# Nanobody mutations at the strand and loops of a DJ-1/PfpI domain-containing protein

A glutamate projects from a strand of the target, a DJ-1/PfpI domain-containing protein, toward the arginine-rich CDR3 loop of a nanobody. A nearby target leucine and proline face CDR2. All structures and binding effects described here come from computational modelling of the complex, not from measurement.

Target sequence: MRAVFVIAKQNFRDEELFHSKEELEKKGIQTKIASTIKGPCLGSKGETAEAELSLEEINSDEFDAIVFVGGSGSSVFFNNKTALSLARTFFEEKKVVGAICIAPSILANAWLLKGKKVTSFPSEESNLKEKGAKYTGKPVESDGKIITANGPGAARDFGKKIVELLA

Starting nanobody: QVQLQESGGGLVQAGGSLRLSCAASGRSLSKDAMGWFRQAPGKEREFVAAIVGSEGITNYADSVKGRFTISRDNAKNTVYLQMNSLKPEDTAVYYCAAQIVRSGGRGDRYWGQGTQVTVSS

Modelled complex:
């Protein structure tokens, strides 16, 4: 099983990447990191990560899950055509699509959340509802192969749920 | 092995300025991350600012944006923190940190011994 994490170049939320990624890796899931361009990324808490792929280099055939990481910097993806298209492609291929913190708005803007139970960071509640989602506000929420979580405190449970969906 | 040496801490009046320096040895860090964390008494260590990669991507904690500036001199393997408009709440031990950028996970992180910054009212 293989997963790709999508993070911003700046201000990705460190725990949302590293804690969820660690839970996947504990279960033998291979992970890669992608961003708008390849190279070093810097989290809002000062951790670093290397983006091994640009968004355009993500081939859905190589992955079983795509996971959008939050942090204030992830708003660069809200209207990014490639990011929205990737979310749709993974969903249409019946793969796991995850988003944490503010990143569920990426899925909302891709129109994947109509009728789906979801959560997010509170700032995104109105956007998700406007796009037809059933907002629960729980720390972690899943509906079919879509999984969402509300922030860094939920990162480990979010990762564990992704592992469960990939099993 | 990376070794980090901070300098430039001290006592300063509110509204004043200080410049911290951190010299690294053991390897060139020009493609890696260098930065600053701080710890006030009774509080957890918190991120202040960092600079990463050869392009010099920077990030700042919200509490210091607009007042602090991080820079790096790769020829000297040294990172600087210019601290302007200092406030009493900036009082802390400031730690230089380095992190090796690596694919597939977190690189090794190194810490200096810290330098005290005290801002009096």
């Amino acid at each position: 099983m293989r997963a790709v994490f999508v993070i911003a170049k700046q201000n990705f939320r460190d725990e949302e990447l590293f804690h969820s990624k660690e839970e996947l890796e504990k279960k033998g899931i291979q992970t890669k990191i992608a961003s708008t361009i390849k190279g070093p990324c810097l989290g809002s808490k000062g951790e670093t990560a290397e983006a091994e792929l640009s968004l355009e280099e993500i081939n859905s055939d190589e992955f079983d899950a795509i996971v959008f990481v939050g942090g204030s910097g992830s708003s660069v993806f809200f209207n990014n055509k490639t990011a929205l298209s990737l979310a749709r492609t993974f969903f249409e291929e019946k793969k796991v699509v995850g988003a944490i913190c503010i990143a569920p708005s990426i899925l909302a803007n891709a129109w994947l959340l109509k009728g789906k139970k979801v959560t997010s960071f509170p700032s995104e509640e109105s956007n998700l509802k406007e796009k037809g989602a059933k907002y629960t506000g729980k720390p972690v929420e899943s509906d079919g192969k879509i999984i969402t979580a509300n922030g860094p405190g939920a990162a480990r449970d979010f990762g564990k749920k992704i592992v469960e969906l990939l099993a | 092995q990376v070794q980090l040496q901070e300098s430039g801490g001290g006592l300063v009046q509110a509204g004043g300025s200080l410049r911290l320096s951190c010299a690294a040895s053991g390897r060139s860090l020009s493609k890696d991350a260098m930065g600053w964390f701080r710890q006030a008494p009774g509080k957890e260590r918190e991120f202040v600012a960092a600079i990463v990669g050869s392009e010099g991507i920077t990030n700042y904690a919200d509490s210091v944006k607009g007042r602090f500036t991080i820079s790096r001199d790769n020829a000297k393997n040294t990172v600087y923190l210019q601290m302007n408009s200092l406030k009493p709440e900036d009082t802390a031990v400031y730690y230089c940190a380095a992190q090796i950028v690596r694919s597939g996970g977190r690189g090794d992180r190194y810490w200096g011994q810290g330098t005290q910054v005290t801002v009096s009212s």

Residues are numbered sequentially along each chain, without an antibody numbering scheme. Each design is compared with its parent, the best design up to that point.

## The Gln10 loop and the Pro40–Leu42 surface

T58I changes a CDR2 threonine whose backbone hydrogen-bonds to target Gln10. The mutation is computed to be favorable, and the design becomes the parent. Ile58 keeps the same backbone bond and adds no interaction, so the contacts do not explain the gain.

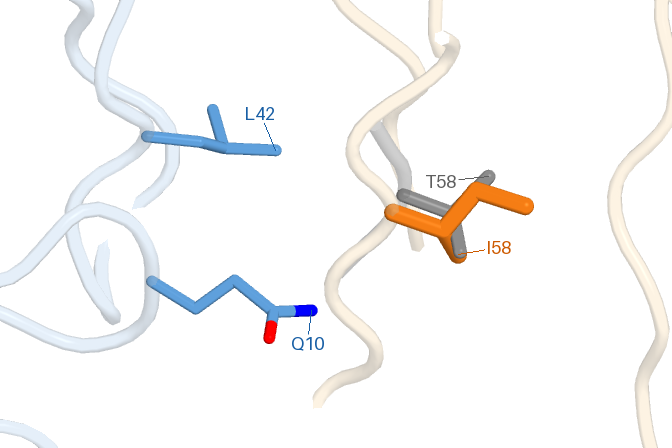
T58I near target Gln10 and Leu42, with the old side chain in gray, the new one in orange and target residues in blue. These views use one predicted model apiece and draw its polar contacts as dashes; some don't hold up in repeat predictions, and the text doesn't count them.

V101P replaces a CDR3 valine lying against target Pro40 and Glu50. A large predicted loss follows, and the parent is retained. Pro101 leaves Pro40 and only grazes Glu50, while binder Ser103 loses contact with target Glu52. Proline restricts the backbone and may pull the loop out of place.

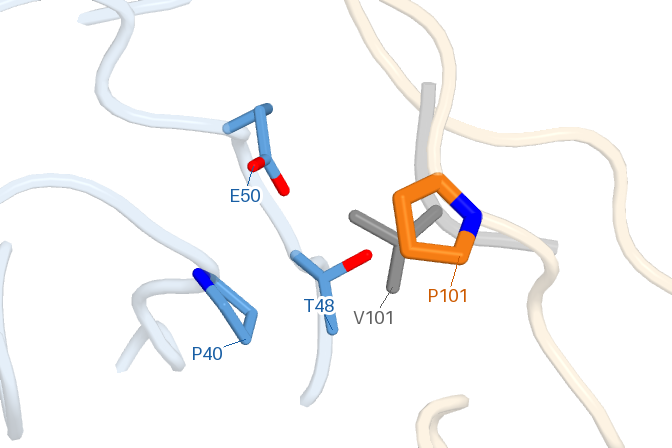
V101P with target Pro40, Thr48 and Glu50.

V52W/E55R/N59D alters CDR2. Binder Val52 rests on target Pro40, Leu42 and Thr48, and Glu55 brushes target Lys9 and Pro40. Binder Asn59 lies against target Leu42 and hydrogen-bonds to Asn11 and the backbone of Leu42 and Gly43. The combination is computed to be strongly unfavorable and is dropped. No reliable binding arrangement emerges. Tryptophan's bulk, the charge reversal or the loss of asparagine's hydrogen-bond donor could each contribute.

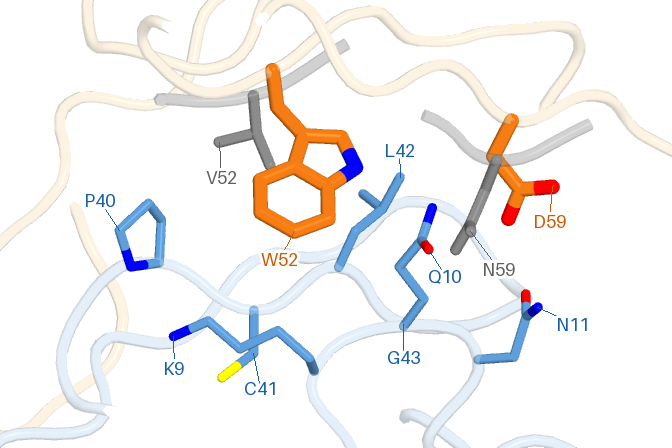
V52W and N59D with target Lys9, Gln10, Asn11 and Pro40 through Gly43.

V52L lengthens the same valine, which touches target Pro40, Leu42 and Thr48. This gives a predicted gain and is carried forward. Leu52 trades Thr48 for Cys41, covering the continuous Pro40–Leu42 stretch, which probably suits its longer nonpolar side chain. Binder Ile57 now reaches Leu42 and Asn59 bonds to target Gln10, although binder Gln99 gives up its hydrogen bonds to Thr48.

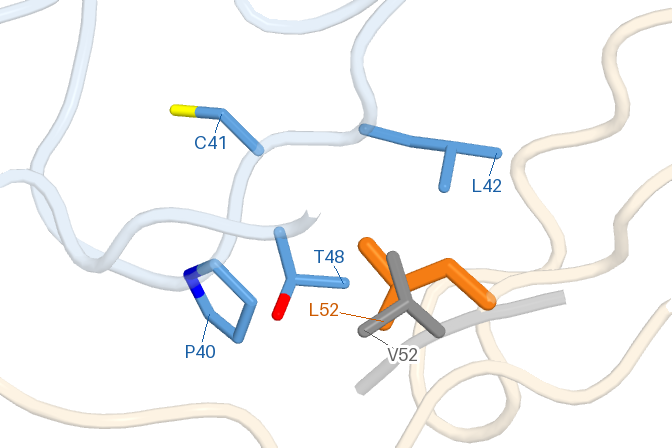
V52L with target Pro40, Cys41, Leu42 and Thr48.

## Phe18, Glu47 and the adjacent CDR2 and CDR3 contacts

R106Y removes a CDR3 arginine that lies against target Phe18 and Glu47 and forms a salt bridge with the latter. The design is set aside with a large predicted loss. Tyr106 still touches both residues, but a neutral ring cannot pair with the carboxylate's charge, the likely cause. Binder Val101 also loses contact with target Glu50.

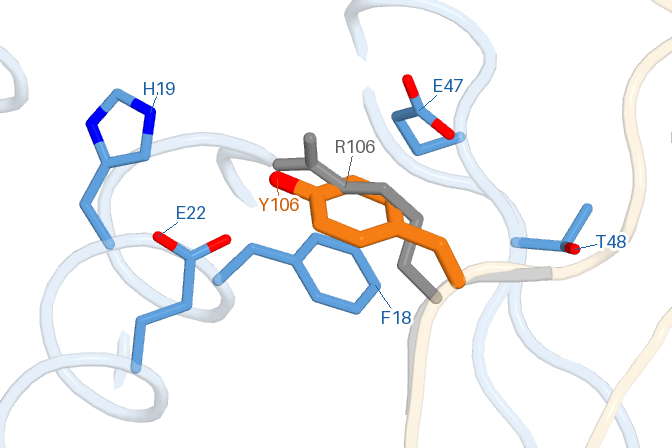
R106Y with target Phe18, His19, Glu22, Glu47 and Thr48.

I57E puts an acid in place of a CDR2 isoleucine that contacts target Lys9, Gln10 and Leu42. It is computed to be strongly unfavorable, leaving the parent unchanged. The complex cannot be modelled with confidence. Although Lys9 offers a positive charge, placing a carboxylate against nonpolar Leu42 may cost more than it returns.

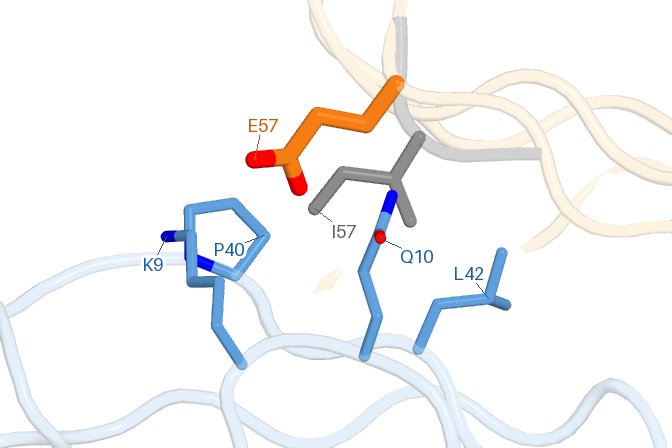
I57E with target Lys9, Gln10, Pro40 and Leu42.

V101Y enlarges the valine that, in this parent, sits among target Pro40, Thr48 and Glu50. The outcome is a predicted loss, and valine stays. Tyr101 touches only Glu50, and the backbone of binder Ile100 loses its hydrogen bond to Thr48. Like proline, tyrosine fails to hold Pro40, suggesting that this space suits a compact, branched side chain.

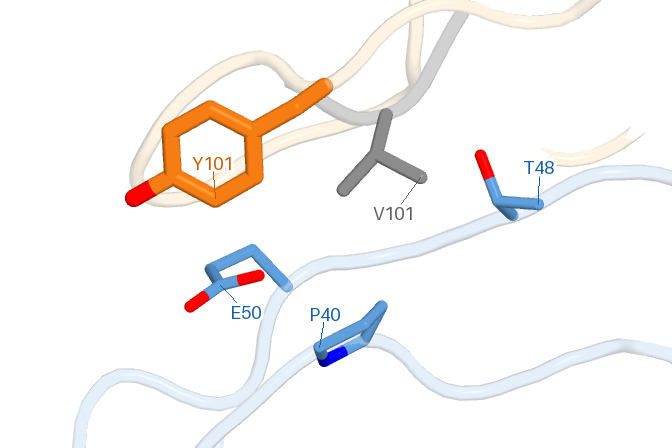
V101Y with target Pro40, Thr48 and Glu50.

L52I/E55K/N59I changes the leucine covering target Pro40–Leu42, the glutamate now salt-bridged to target Lys9, and the asparagine bonded to target Gln10, Asn11, Leu42 and Gly43. Together they produce a large predicted loss and are not kept. Ile52 shifts from Cys41 to Thr48, Lys55 finds no stable partner, and Ile59 touches Gln10, Asn11 and Leu42 without hydrogen bonding. The missing polar interactions plausibly matter, but the mutations' effects cannot be separated.

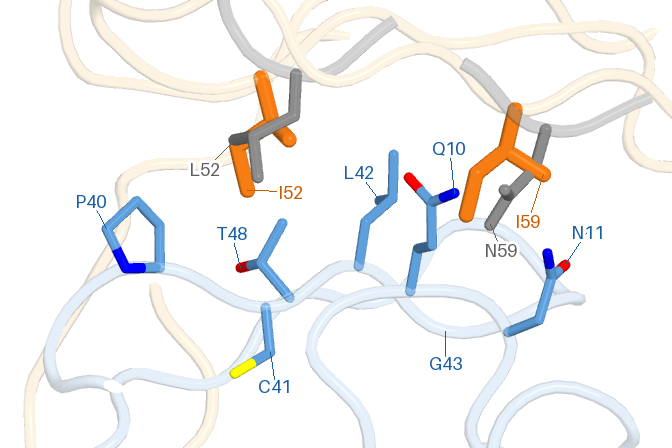
N59I and L52I with target Gln10, Asn11, Pro40 through Gly43, and Thr48.

## CDR3 along Gly46–Glu52, with flanking CDR2 positions

In Q99T/S103I/G105K, the original glutamine contacts target Glu47 and Thr48, the serine contacts Glu50, and the glycine lightly touches Phe18, Lys21 and Thr48. The set is computed to be favorable and defines the new parent. Thr99 retains Thr48, Ile103 spans target Glu50 and Glu52, and Lys105 makes only glancing contacts.

The binder's Ile100 loses its bond to Thr48, but new backbone-to-backbone hydrogen bonds join binder Arg102 and Gly104 to Glu50, and Gly107 to Thr48. This strand-like pairing may underlie the gain, though no single mutation can be credited.

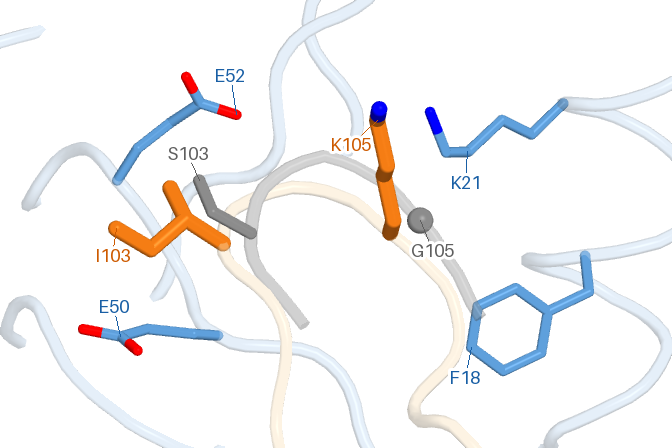
G105K and S103I with target Phe18, Lys21, Glu50 and Glu52.

L52N/G104D/R109Y involves both loops. Binder Leu52 covers target Pro40–Leu42, and Gly104 bonds through its backbone to target Lys21 and Glu50. Binder Arg109 salt-bridges target Glu47 and bonds to the Gly46 backbone. The predicted loss is large, so the parent stands. No dependable placement is found for this nanobody. Reduced nonpolar contact, an acid beside Glu50 and a missing positive charge are all possible causes.

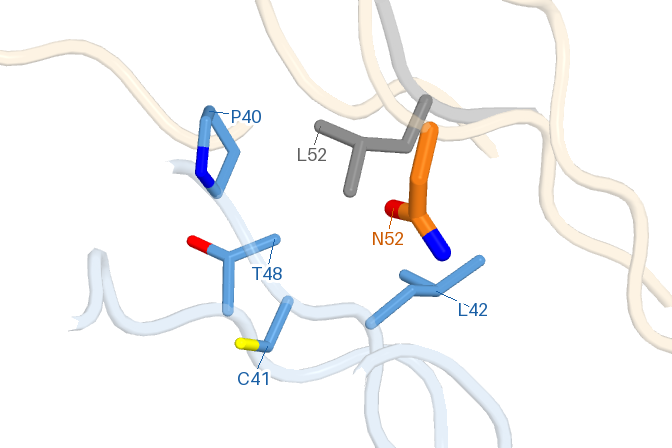
L52N, with the variant laid onto its parent's pose, beside target Pro40, Cys41, Leu42 and Thr48.

R106W substitutes tryptophan for the arginine that touches target Phe18 and pairs with Glu47. This mutation is computed to be strongly unfavorable and is discarded. Trp106 contacts both residues, but the salt bridge disappears, as does CDR3's backbone pairing with target Thr48 and Glu50. More aromatic surface apparently cannot replace the charge.

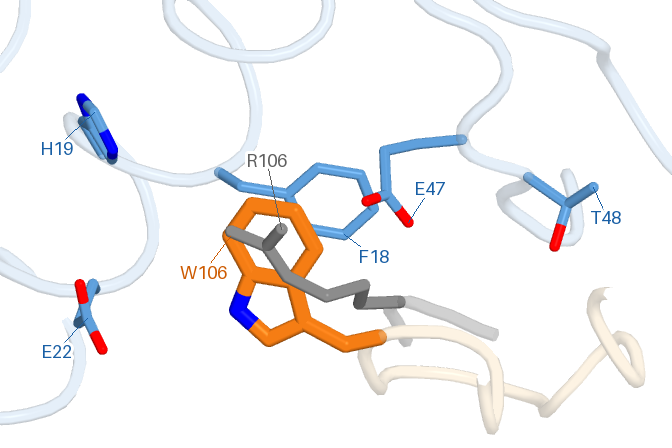
R106W with target Phe18, His19, Glu22, Glu47 and Thr48.

I103Q makes polar the binder residue spanning target Glu50 and Glu52. With a predicted loss, it is not adopted. Gln103 touches only Glu52, and binder Val101, Arg102 and Gly104 lose their interactions with Glu50. Isoleucine may steady the loop by resting on the nonpolar stems of the glutamates.

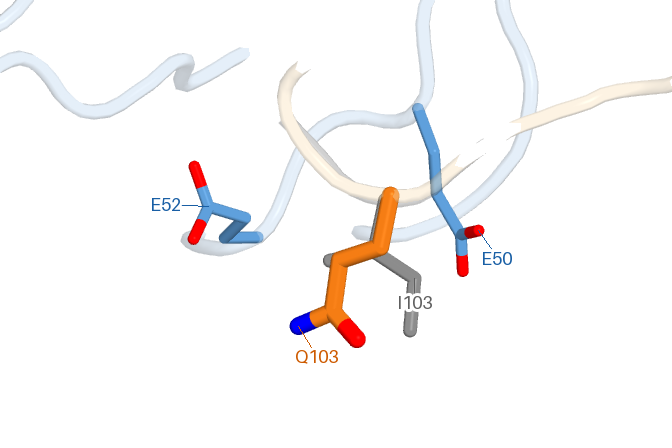
I103Q with target Glu50 and Glu52.

R106H introduces a shorter side chain where arginine engages target Phe18 and Glu47. A large predicted loss results, and arginine remains. His106 reaches only Phe18, and the backbone pairing with target Thr48 and Glu50 is lost. Histidine is mostly uncharged at neutral pH, so all the rings tried here probably suffer from lacking the salt bridge.

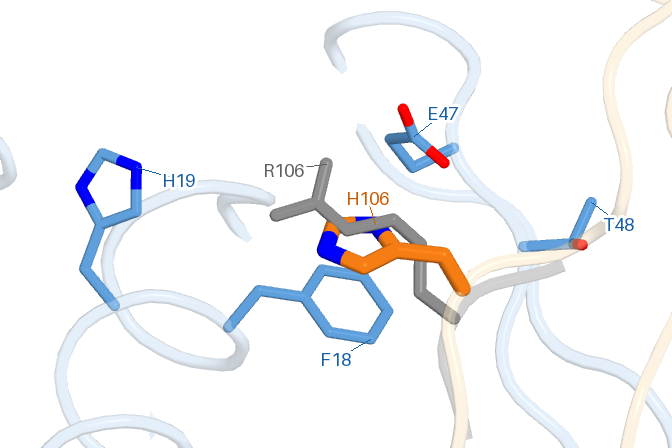
R106H with target Phe18, His19, Glu47 and Thr48.

R109N replaces the other arginine paired with target Glu47, which also bonds to the Gly46 backbone. The change is computed to be strongly unfavorable and is left out. Asn109 hydrogen-bonds to Glu47 but misses Gly46, and binder Arg106 loses its own salt bridge. The arginines thus appear to act together.

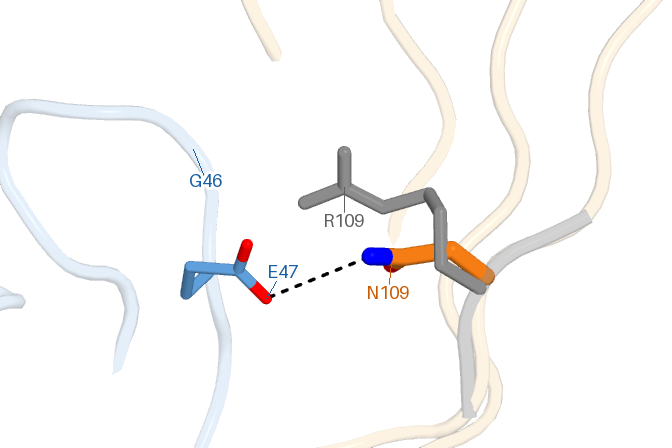
R109N with target Gly46 and Glu47.

I58W/I103F/G104M adds bulk to both loops. Binder Ile58 bonds through its backbone to target Gln10, Ile103 spans Glu50 and Glu52, and Gly104 bonds to Lys21 and Glu50. The design shows a large predicted loss and does not replace the parent. Trp58 keeps the Gln10 bond and Met104 the Lys21 bond, but Phe103 and Met104 lean on Glu52, and the backbone pairing with Glu50 is lost. Binder Asn59 also loses its bonds to Gln10 and Leu42. Crowding at the CDR3 tip is plausible, though individual contributions are unresolved.

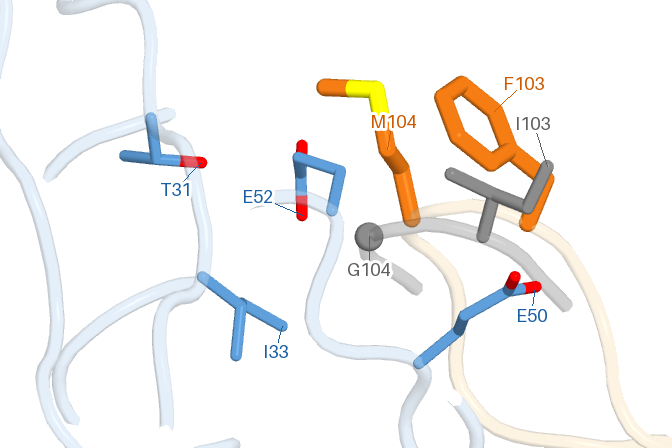
G104M and I103F with target Thr31, Ile33, Glu50 and Glu52.

## The complete interface

The best design carries V52L/T58I/Q99T/S103I/G105K. Its interface is modelled with confidence and represents a large predicted gain over the starting nanobody.

Final nanobody: QVQLQESGGGLVQAGGSLRLSCAASGRSLSKDAMGWFRQAPGKEREFVAAILGSEGIINYADSVKGRFTISRDNAKNTVYLQMNSLKPEDTAVYYCAATIVRIGKRGDRYWGQGTQVTVSS

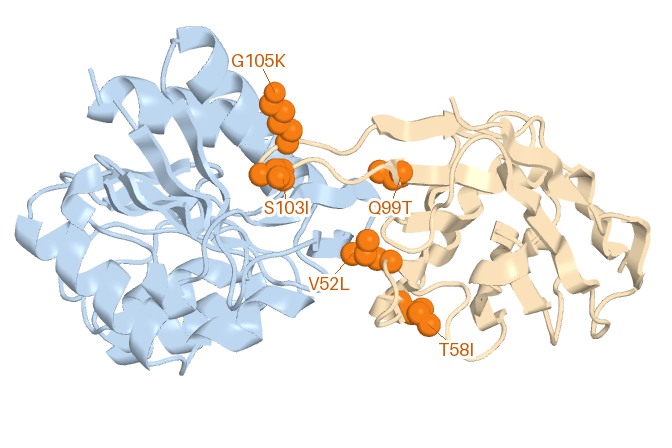
The final complex, with the target in pale blue, the binder in pale orange and side chains that differ from the start as orange spheres.

The predictions favor arginines at binder positions 106 and 109 around target Glu47, with Arg106 also lying against Phe18. They favor aliphatic side chains on the Pro40–Leu42 surface, namely Leu52, Ile57 and a compact Val101. Along the target strand they favor backbone pairing with Thr48 and Glu50, seen with Ile103 and Gly104 at the CDR3 tip. Binder Asn59 supplies hydrogen bonds to Gln10, Asn11 and the Leu42–Gly43 backbone, although it is changed only alongside other mutations.

The models disfavor rings at binder position 106, asparagine at 109, glutamate at 57, proline or tyrosine at 101, and glutamine at 103. Adding several bulky side chains at once is also predicted to weaken binding.